A tyrosine on a strand of the target, a WYL domain-containing protein from Alphaproteobacteria, meets both chains of the antibody Fv examined here. Near it lie a glycine-rich loop and several aliphatic side chains. All structures and binding outcomes below are computational estimates, and none has been measured.

Target: MLTTITNAIATQSRLSISYDPGMRIIEPHAIGYSKDGNILIRAYQTEGVSASGEHENWKLFRLDRLIVANDNGQHFDGPRPDYKKGDKAMKGGIIAEL

Starting Fv: VH: QVQLQESGAGLVKPSETLSLTCGVAGGSISGYWWSWIRQPPGKGLEWIGEINYDGITFYNPSLKSRVTISVDTSKSQFSLKLSSVTAADTAVYYCARVAFEYSGGPKMDYWGQGTLVTVSS VL: DIQMTQSPSILSASVGDRVTITCRASQSLLGLLAWYQQKPGKAPTLVIYDASNLQSGVPSRFSGTESGTEFTLTISSLQPDDFATYYCQQTFSRYSTFGQGTKLEIK

Modelled complex:
């Protein structure tokens, strides 16, 4: 799963993920450790369910709550607006980023 | 090429504080994490904790109440203090660099030679 | 708390043998595991990171794999320089833990 996400970041590929409460399509931008030591994924969600009601927006996913991640063969052109390197949520160290 | 070297007292009395310094040569403190690991004689490795150049720390939960790790970027050094030591703290102590290079998880790519610290009366 | 169990504790082998050392995690690590080699009286050295990535300068006879919660270090043709103790380290949690070690001895 980690390799799937890091490859998708490197190739700018969209992922279909299973993350409570259901399936989502995301554009992964960064993966790294929080200050509490958990692994987080910064992604822009383009489709799918949302517990917050925001079905298209920036999201921060916990890797340990992600059930399935598949490359769906779609690509995105580059970082979404407002993306910044050195994600402030990832103080425990960045594994990969755009 | 990066080189790390541990230094400090090799003998510490019970109930006192173990104090070690790791000197970093041939590379930058910035951009990396810095770890302490110990190995009791004839036994396995135990991770003590890590610190980054900004002072963010992670400590082994079993040691957290007794451990302080600090970094001094101006001296290219980081340090370990372990309070209230007992004979169980006798070990070879290693410092190591932790890197997140090339889209990977953390890895300890450079280690010091290790220093034995004996806790004895 | 993520627990790491290595097997075997001691492995006896001859030069030229294919050897396999196993590390089992108490939960999924998603490939966030490293392998270290330690020779007597020396510091550990990094062999494998992220379960299967060979560290620069490590001979190609070393390889790593992941299957579920089981991680394997393989030496395809054992050389004299490979007799050492091997440790796995989980890096999934920033609160890292090591396996207890596997001593690889000459038969």
């Amino acid at each position: 799963m980690l390799t799937t996400i890091t490859n998708a970041i490197a190739t700018q590929s969209r992922l279909s993920i299973s993350y409570d409460p259901g399936m989502r399509i995301i554009e992964p931008h960064a993966i790294g450790y929080s200050k509490d030591g958990n692994i987080l994924i910064r992604a822009y969600q383009t489709e799918g369910v949302s517990a917050s009601g925001e079905h298209e927006n920036w999201k921060l996913f916990r890797l340990d709550r992600l059930i399935v991640a598949n490359d769906n063969g779609q690509h995105f052109d580059g970082p979404r607006p407002d993306y910044k390197k050195g994600d402030k949520a990832m103080k425990g160290g960045i594994i990969a980023e755009l | 090429q990066v080189q790390l070297q541990e230094s400090g007292a090799g003998l510490v009395k019970p109930s006192e504080t173990l104090s070690l310094t790791c000197g970093v040569a041939g590379g930058s403190i910035s951009g990396y994490w810095w770890s302490w690991i110990r190995q009791p004689p004839g036994k396995g490795l135990e991770w003590i904790g890590e610190i980054n150049y900004d002072g963010i720390t992670f400590y082994n939960p079993s040691l957290k109440s007794r451990v302080t790790i600090s970094v001094d970027t101006s001296k290219s050094q980081f340090s370990l203090k372990l309070s209230s030591v007992t004979a169980a703290d006798t070990a070879v102590y290693y410092c190591a660099r932790v890197a997140f290079e090339y889209s990977g998880g953390p890895k300890m790519d450079y280690w010091g030679q290790g220093t034995l610290v004996t806790v004895s009366s | 708390d993520i627990q790491m169990t290595q097997s075997p504790s001691i492995l006896s082998a001859s030069v030229g043998d294919r050897v396999t050392i196993t590390c089992r995690a108490s939960q999924s690590l998603l490939g966030l595991l490293a392998w270290y080699q330690q020779k007597p009286g020396k510091a550990p050295t990094l062999v494998i990171y992220d379960a299967s990535n060979l560290q620069s300068g490590v001979p190609s006879r070393f390889s790593g794999t992941e299957s579920g919660t089981e991680f394997t270090l393989t030496i395809s043709s054992l050389q004299p320089d490979d007799f050492a103790t091997y440790y796995c380290q989980q890096t999934f949690s920033r609160y890292s833990t090591f396996g207890q070690g596997t001593k690889l001895e000459i038969k």

HC and LC mark the antibody's heavy and light chains, and numbering is sequential along each chain. The tyrosine, target Y33, starts out surrounded by HC F100 and P106 and by LC T91 and R94. Each mutant is made from, and compared with, the incumbent, the best design so far.

The first mutant, LC F92D, replaces a CDR-L3 ring that rests on target I39. It comes out behind in the prediction, with no reliable bound structure. A carboxylate is costly to strip of water and probably makes a poor partner for isoleucine.

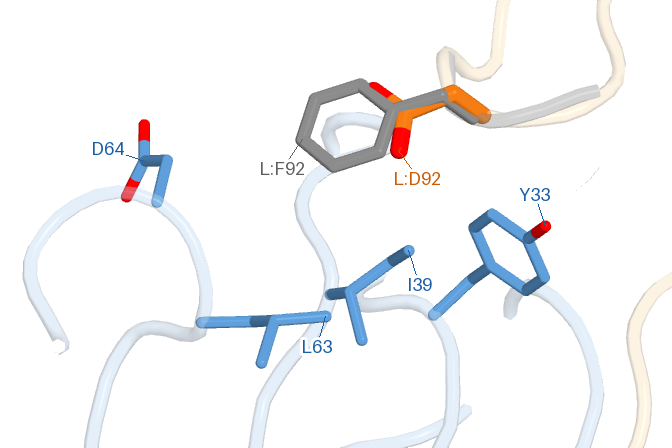
LC F92D on the incumbent's pose near target Y33 and I39, with the old side chain gray, the new one orange and target residues blue. Here and below, any dashes link polar atoms that lie close in one sampled model; the text goes by what most predictions agree on, which may be fewer bonds.

HC I56L + F100Y alters a CDR-H2 contact with target K91 and a CDR-H3 ring lying against target Y33, G93 and I95. The prediction puts the pair behind and cannot place the antibody with confidence. The added hydroxyl may lack a partner, but the leucine's different branching could also be responsible.

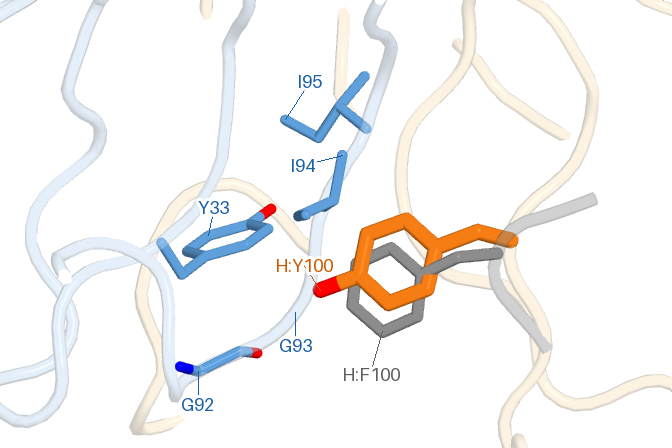
HC F100Y overlaid on the incumbent's pose, beside target Y33, G93 and I95.

HC F100A + LC F92L changes that same CDR-H3 ring along with the one touching target I39. This mutant falls behind, its placement uncertain. Losing both rings plausibly removes too much nonpolar surface, though their shares cannot be separated.

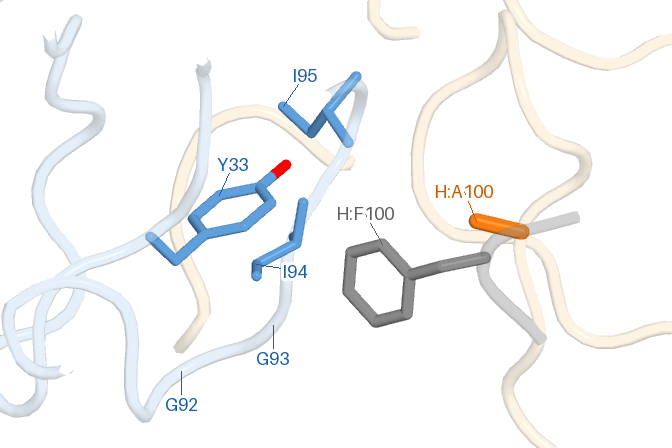
HC F100A on the incumbent's pose, with target Y33 and G92 through I95.

HC F100T changes only the ring beside target Y33, G93 and I95. It trails in the prediction and yields no dependable complex. Short, branched threonine may fail to reach what phenylalanine covers.

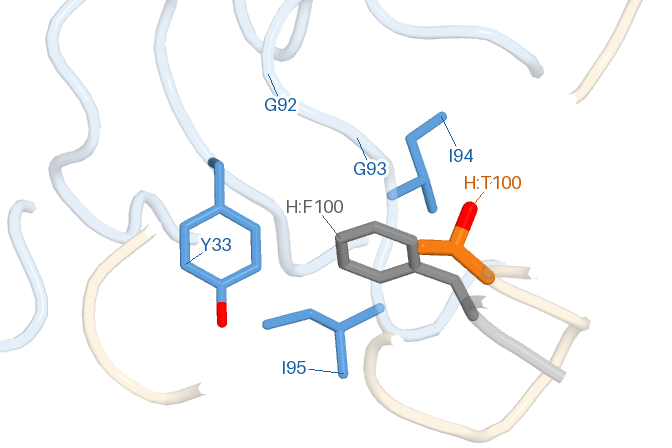
HC F100T beside target Y33, G93 and I95.

HC F100Q offers those same target residues a longer polar side chain. The prediction is about level, and the incumbent stays. Glutamine hydrogen bonds to the backbone of target I94. Elsewhere, HC Y102 meets target A96, LC F92 reaches target D64, and LC R94 forms a backbone-to-backbone hydrogen bond with target G37. These gains may offset the missing ring, so aromaticity does not seem essential here.

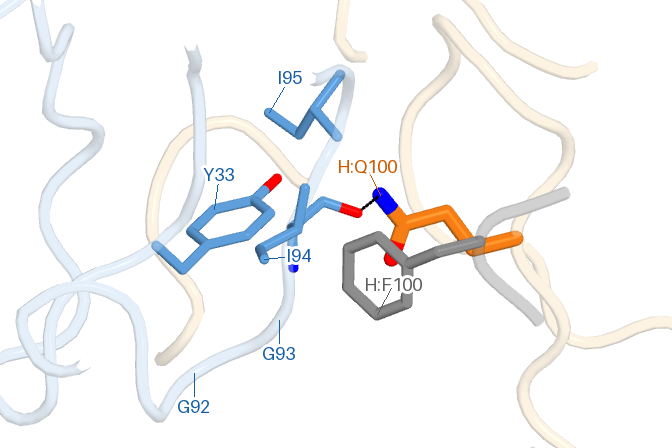
HC F100Q with target Y33, I94 and I95.

HC G105M adds a side chain to a CDR-H3 glycine that only grazes target I95. It comes out behind, without a trustworthy pose. The loop may need glycine's small size or its backbone freedom.

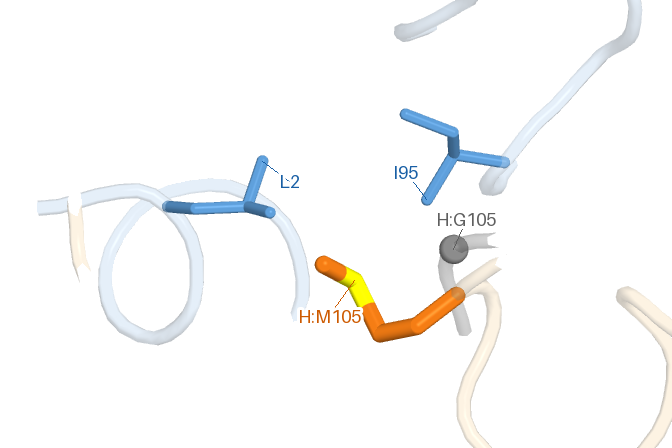
HC G105M near target L2 and I95.

In CDR-L1, LC L32Y replaces a leucine nestled against target L2. The incumbent stays ahead in the prediction, and the mutant's position is unresolved. A larger ring with a polar tip may fit this aliphatic patch poorly.

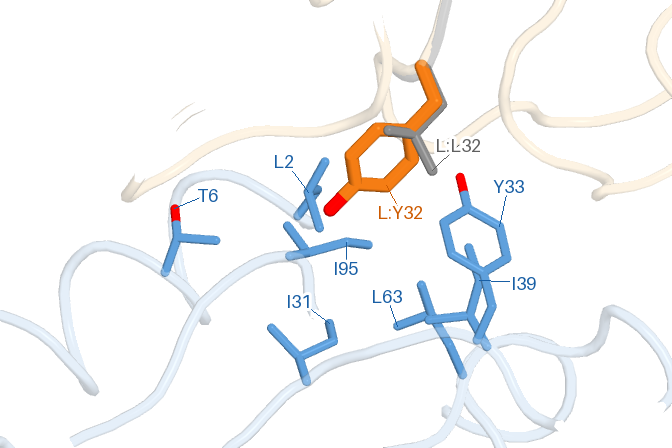
LC L32Y on the incumbent's pose, among target L2, Y33, I39 and L63.

HC I56L + LC L32F revisits the contacts with target K91 and L2, respectively. It too lands behind, with no convincing complex. Both aromatic replacements of LC L32 are consistent with limited room, although HC I56L clouds this comparison.

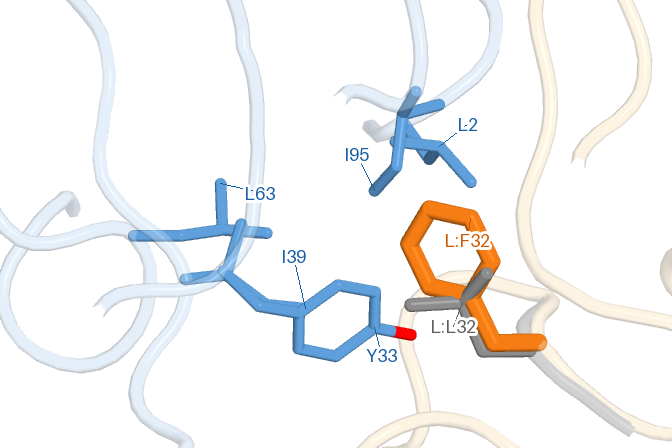
LC L32F on the incumbent's pose, near target L2, I39 and L63.

HC Y102W + S103G changes neighbors in CDR-H3. The tyrosine has no consistent contact, while the serine brushes target T6, I95 and A96. This mutant comes out far ahead in the prediction and becomes the incumbent. HC W102 spreads over target T6, I9, A10 and A96 and hydrogen bonds to the backbone of target E97. HC G103 makes a main-chain hydrogen bond with target I95. The broad indole seems suited to bridging helix and strand, and glycine may let the backbones approach, but neither substitution is tested alone.

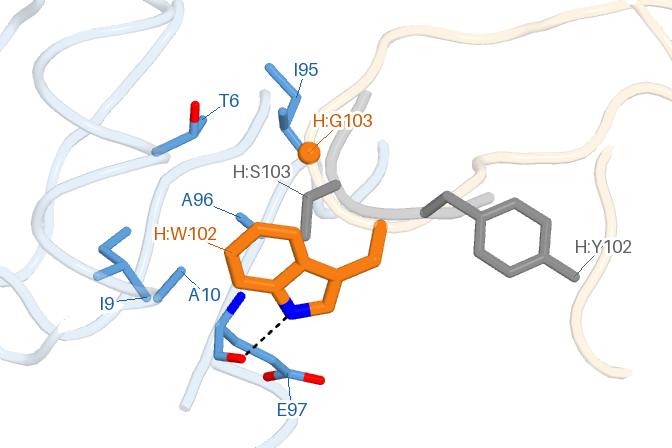
HC Y102W + S103G with target T6, I9, A10 and I95 through E97.

HC F58W + G103K enlarges a CDR-H2 ring that covers target K35, D36, G37 and G92, and replaces the glycine bonded to target I95. The prediction leaves it far behind, with no credible placement. Lysine could disrupt the close backbone pairing, tryptophan could crowd the target's loops, or both.

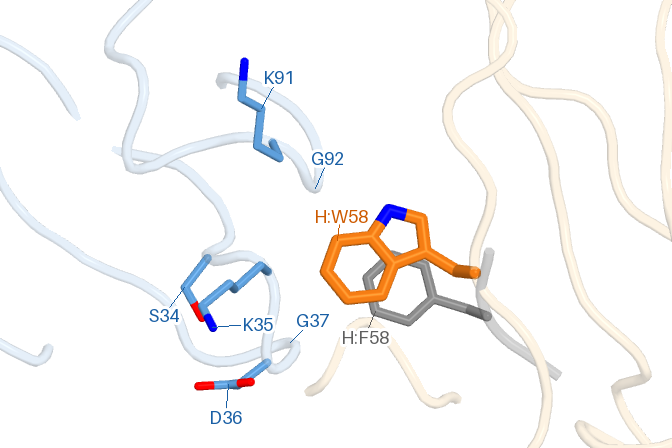
HC F58W beside target K35, D36, G37 and G92.

LC F92N + R94I returns to CDR-L3. In the incumbent, the phenylalanine touches target I39 and has a backbone hydrogen bond to target Y33. The arginine lies along target Y33 and G37 and hydrogen bonds to the backbone of target G92. The pair comes out far behind and cannot be positioned reliably. Asparagine offers little nonpolar surface and isoleucine's side chain cannot donate a hydrogen bond, so either loss may matter.

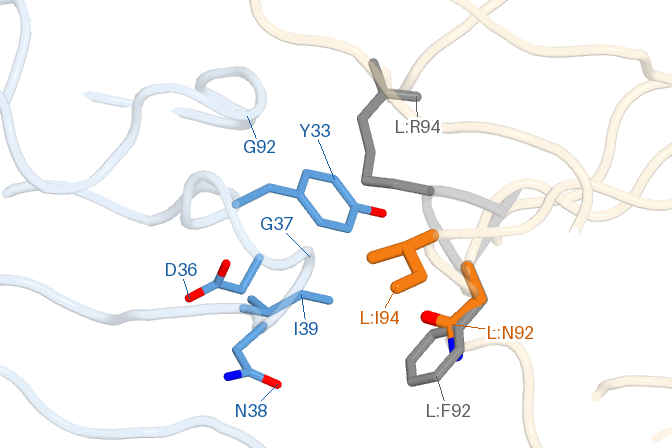
LC F92N + R94I on the incumbent's pose, with target Y33, G37, I39 and G92.

HC I56W replaces an isoleucine that now only skims target K35 and K91. It moves ahead in the prediction and is carried forward. The tryptophan lies against both lysines, and LC R94 gains a main-chain hydrogen bond with target G37. An indole face suits lysine's long hydrocarbon stem and positive tip, which likely explains the gain.

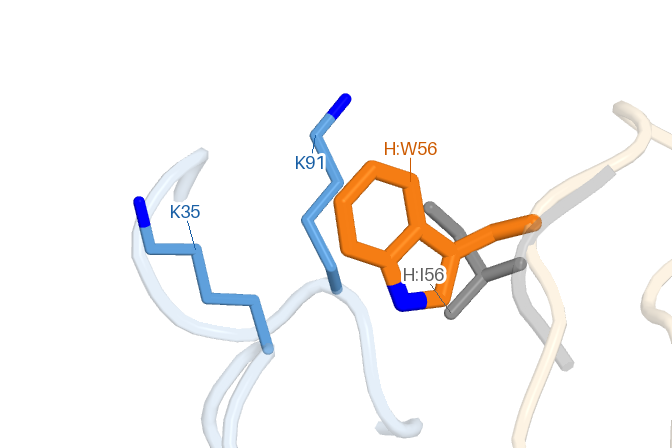
HC I56W with target K35 and K91.

HC G104H + LC L30F changes a CDR-H3 glycine in faint contact with target I95 and a CDR-L1 leucine resting on target L63. Coming out ahead, this mutant takes over as incumbent. LC F30 covers target M1, L63 and D64, while HC H104 still only grazes target I95. HC F100 regains contact with target I95, and HC W102 loses target T6. The phenylalanine's wider reach is a plausible cause, but the histidine may contribute by reshaping its loop.

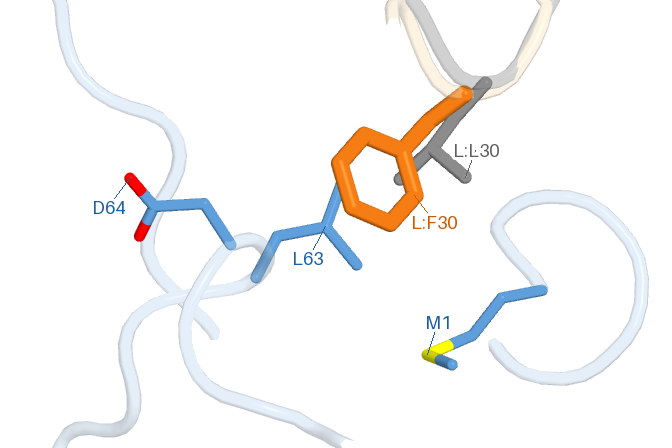
LC L30F beside target M1, L63 and D64.

LC R94T shortens the arginine that lies on target Y33 and G37 and bonds to the backbones of target G37 and G92. The mutant drops far behind in the prediction. The antibody shifts, and the threonine finds no lasting contact. HC W56, F58 and F100 lose target K35, G37 and I94, respectively. Such widespread losses from one substitution suggest that the arginine anchors the whole arrangement.

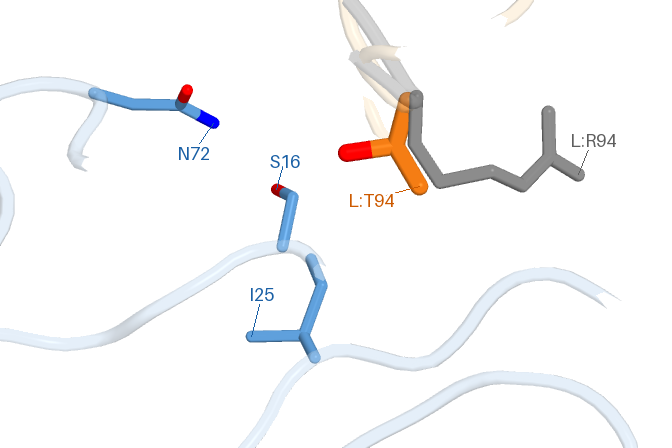
LC R94T with the incumbent laid onto the mutant's pose, showing target S16, I25 and N72.

LC S93L alters the adjacent serine, which lightly touches target Y33 and G37. The result is a virtual tie, so the incumbent is retained. Leucine merely brushes the same residues and target N38, apparently burying too little surface to matter.

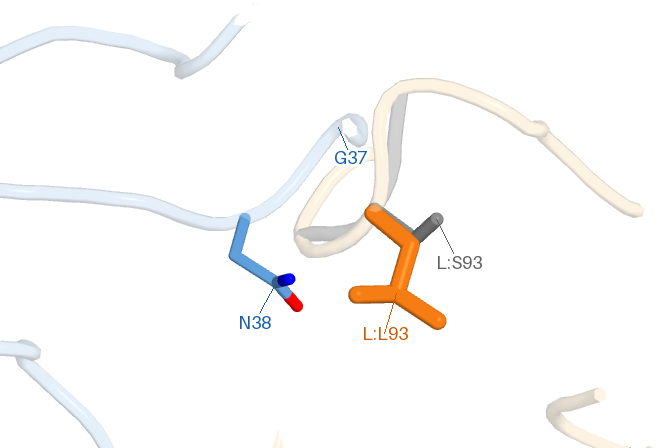
LC S93L near target G37 and N38.

The best design overall carries HC I56W + Y102W + S103G + G104H and LC L30F. It comes out far ahead of the start in the prediction, with a confidently modelled interface.

Final Fv: VH: QVQLQESGAGLVKPSETLSLTCGVAGGSISGYWWSWIRQPPGKGLEWIGEINYDGWTFYNPSLKSRVTISVDTSKSQFSLKLSSVTAADTAVYYCARVAFEWGHGPKMDYWGQGTLVTVSS VL: DIQMTQSPSILSASVGDRVTITCRASQSLFGLLAWYQQKPGKAPTLVIYDASNLQSGVPSRFSGTESGTEFTLTISSLQPDDFATYYCQQTFSRYSTFGQGTKLEIK

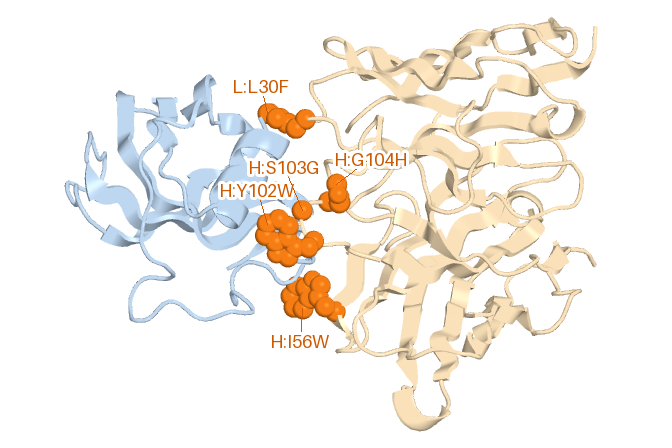
The final complex, with the target pale blue, the antibody pale orange and side chains that differ from the start as orange spheres.

The predictions favor a binder that encloses target Y33 and hydrogen bonds to the target's exposed backbone. LC R94 does both, with HC P106 and the backbone of LC T91 also meeting the tyrosine. HC 100 appears to need reach, supplied by phenylalanine or about equally well by glutamine.

Around this center, they favor aromatic side chains where there is surface to cover. Tryptophan at HC 56 suits target K35 and K91, and tryptophan at HC 102, together with glycine at HC 103, engages the helix and strand around target I9 and A96. Phenylalanines at HC 58, LC 92 and LC 30 cover target G37, I39 and L63, respectively, though the last is tested only alongside HC H104.

Bulk is not favored everywhere: LC 32 fares best as leucine and HC 105 as glycine. The other substitutions the predictions most directly warn against are aspartate at LC 92, threonine at HC 100 and, above all, a short side chain in place of LC R94.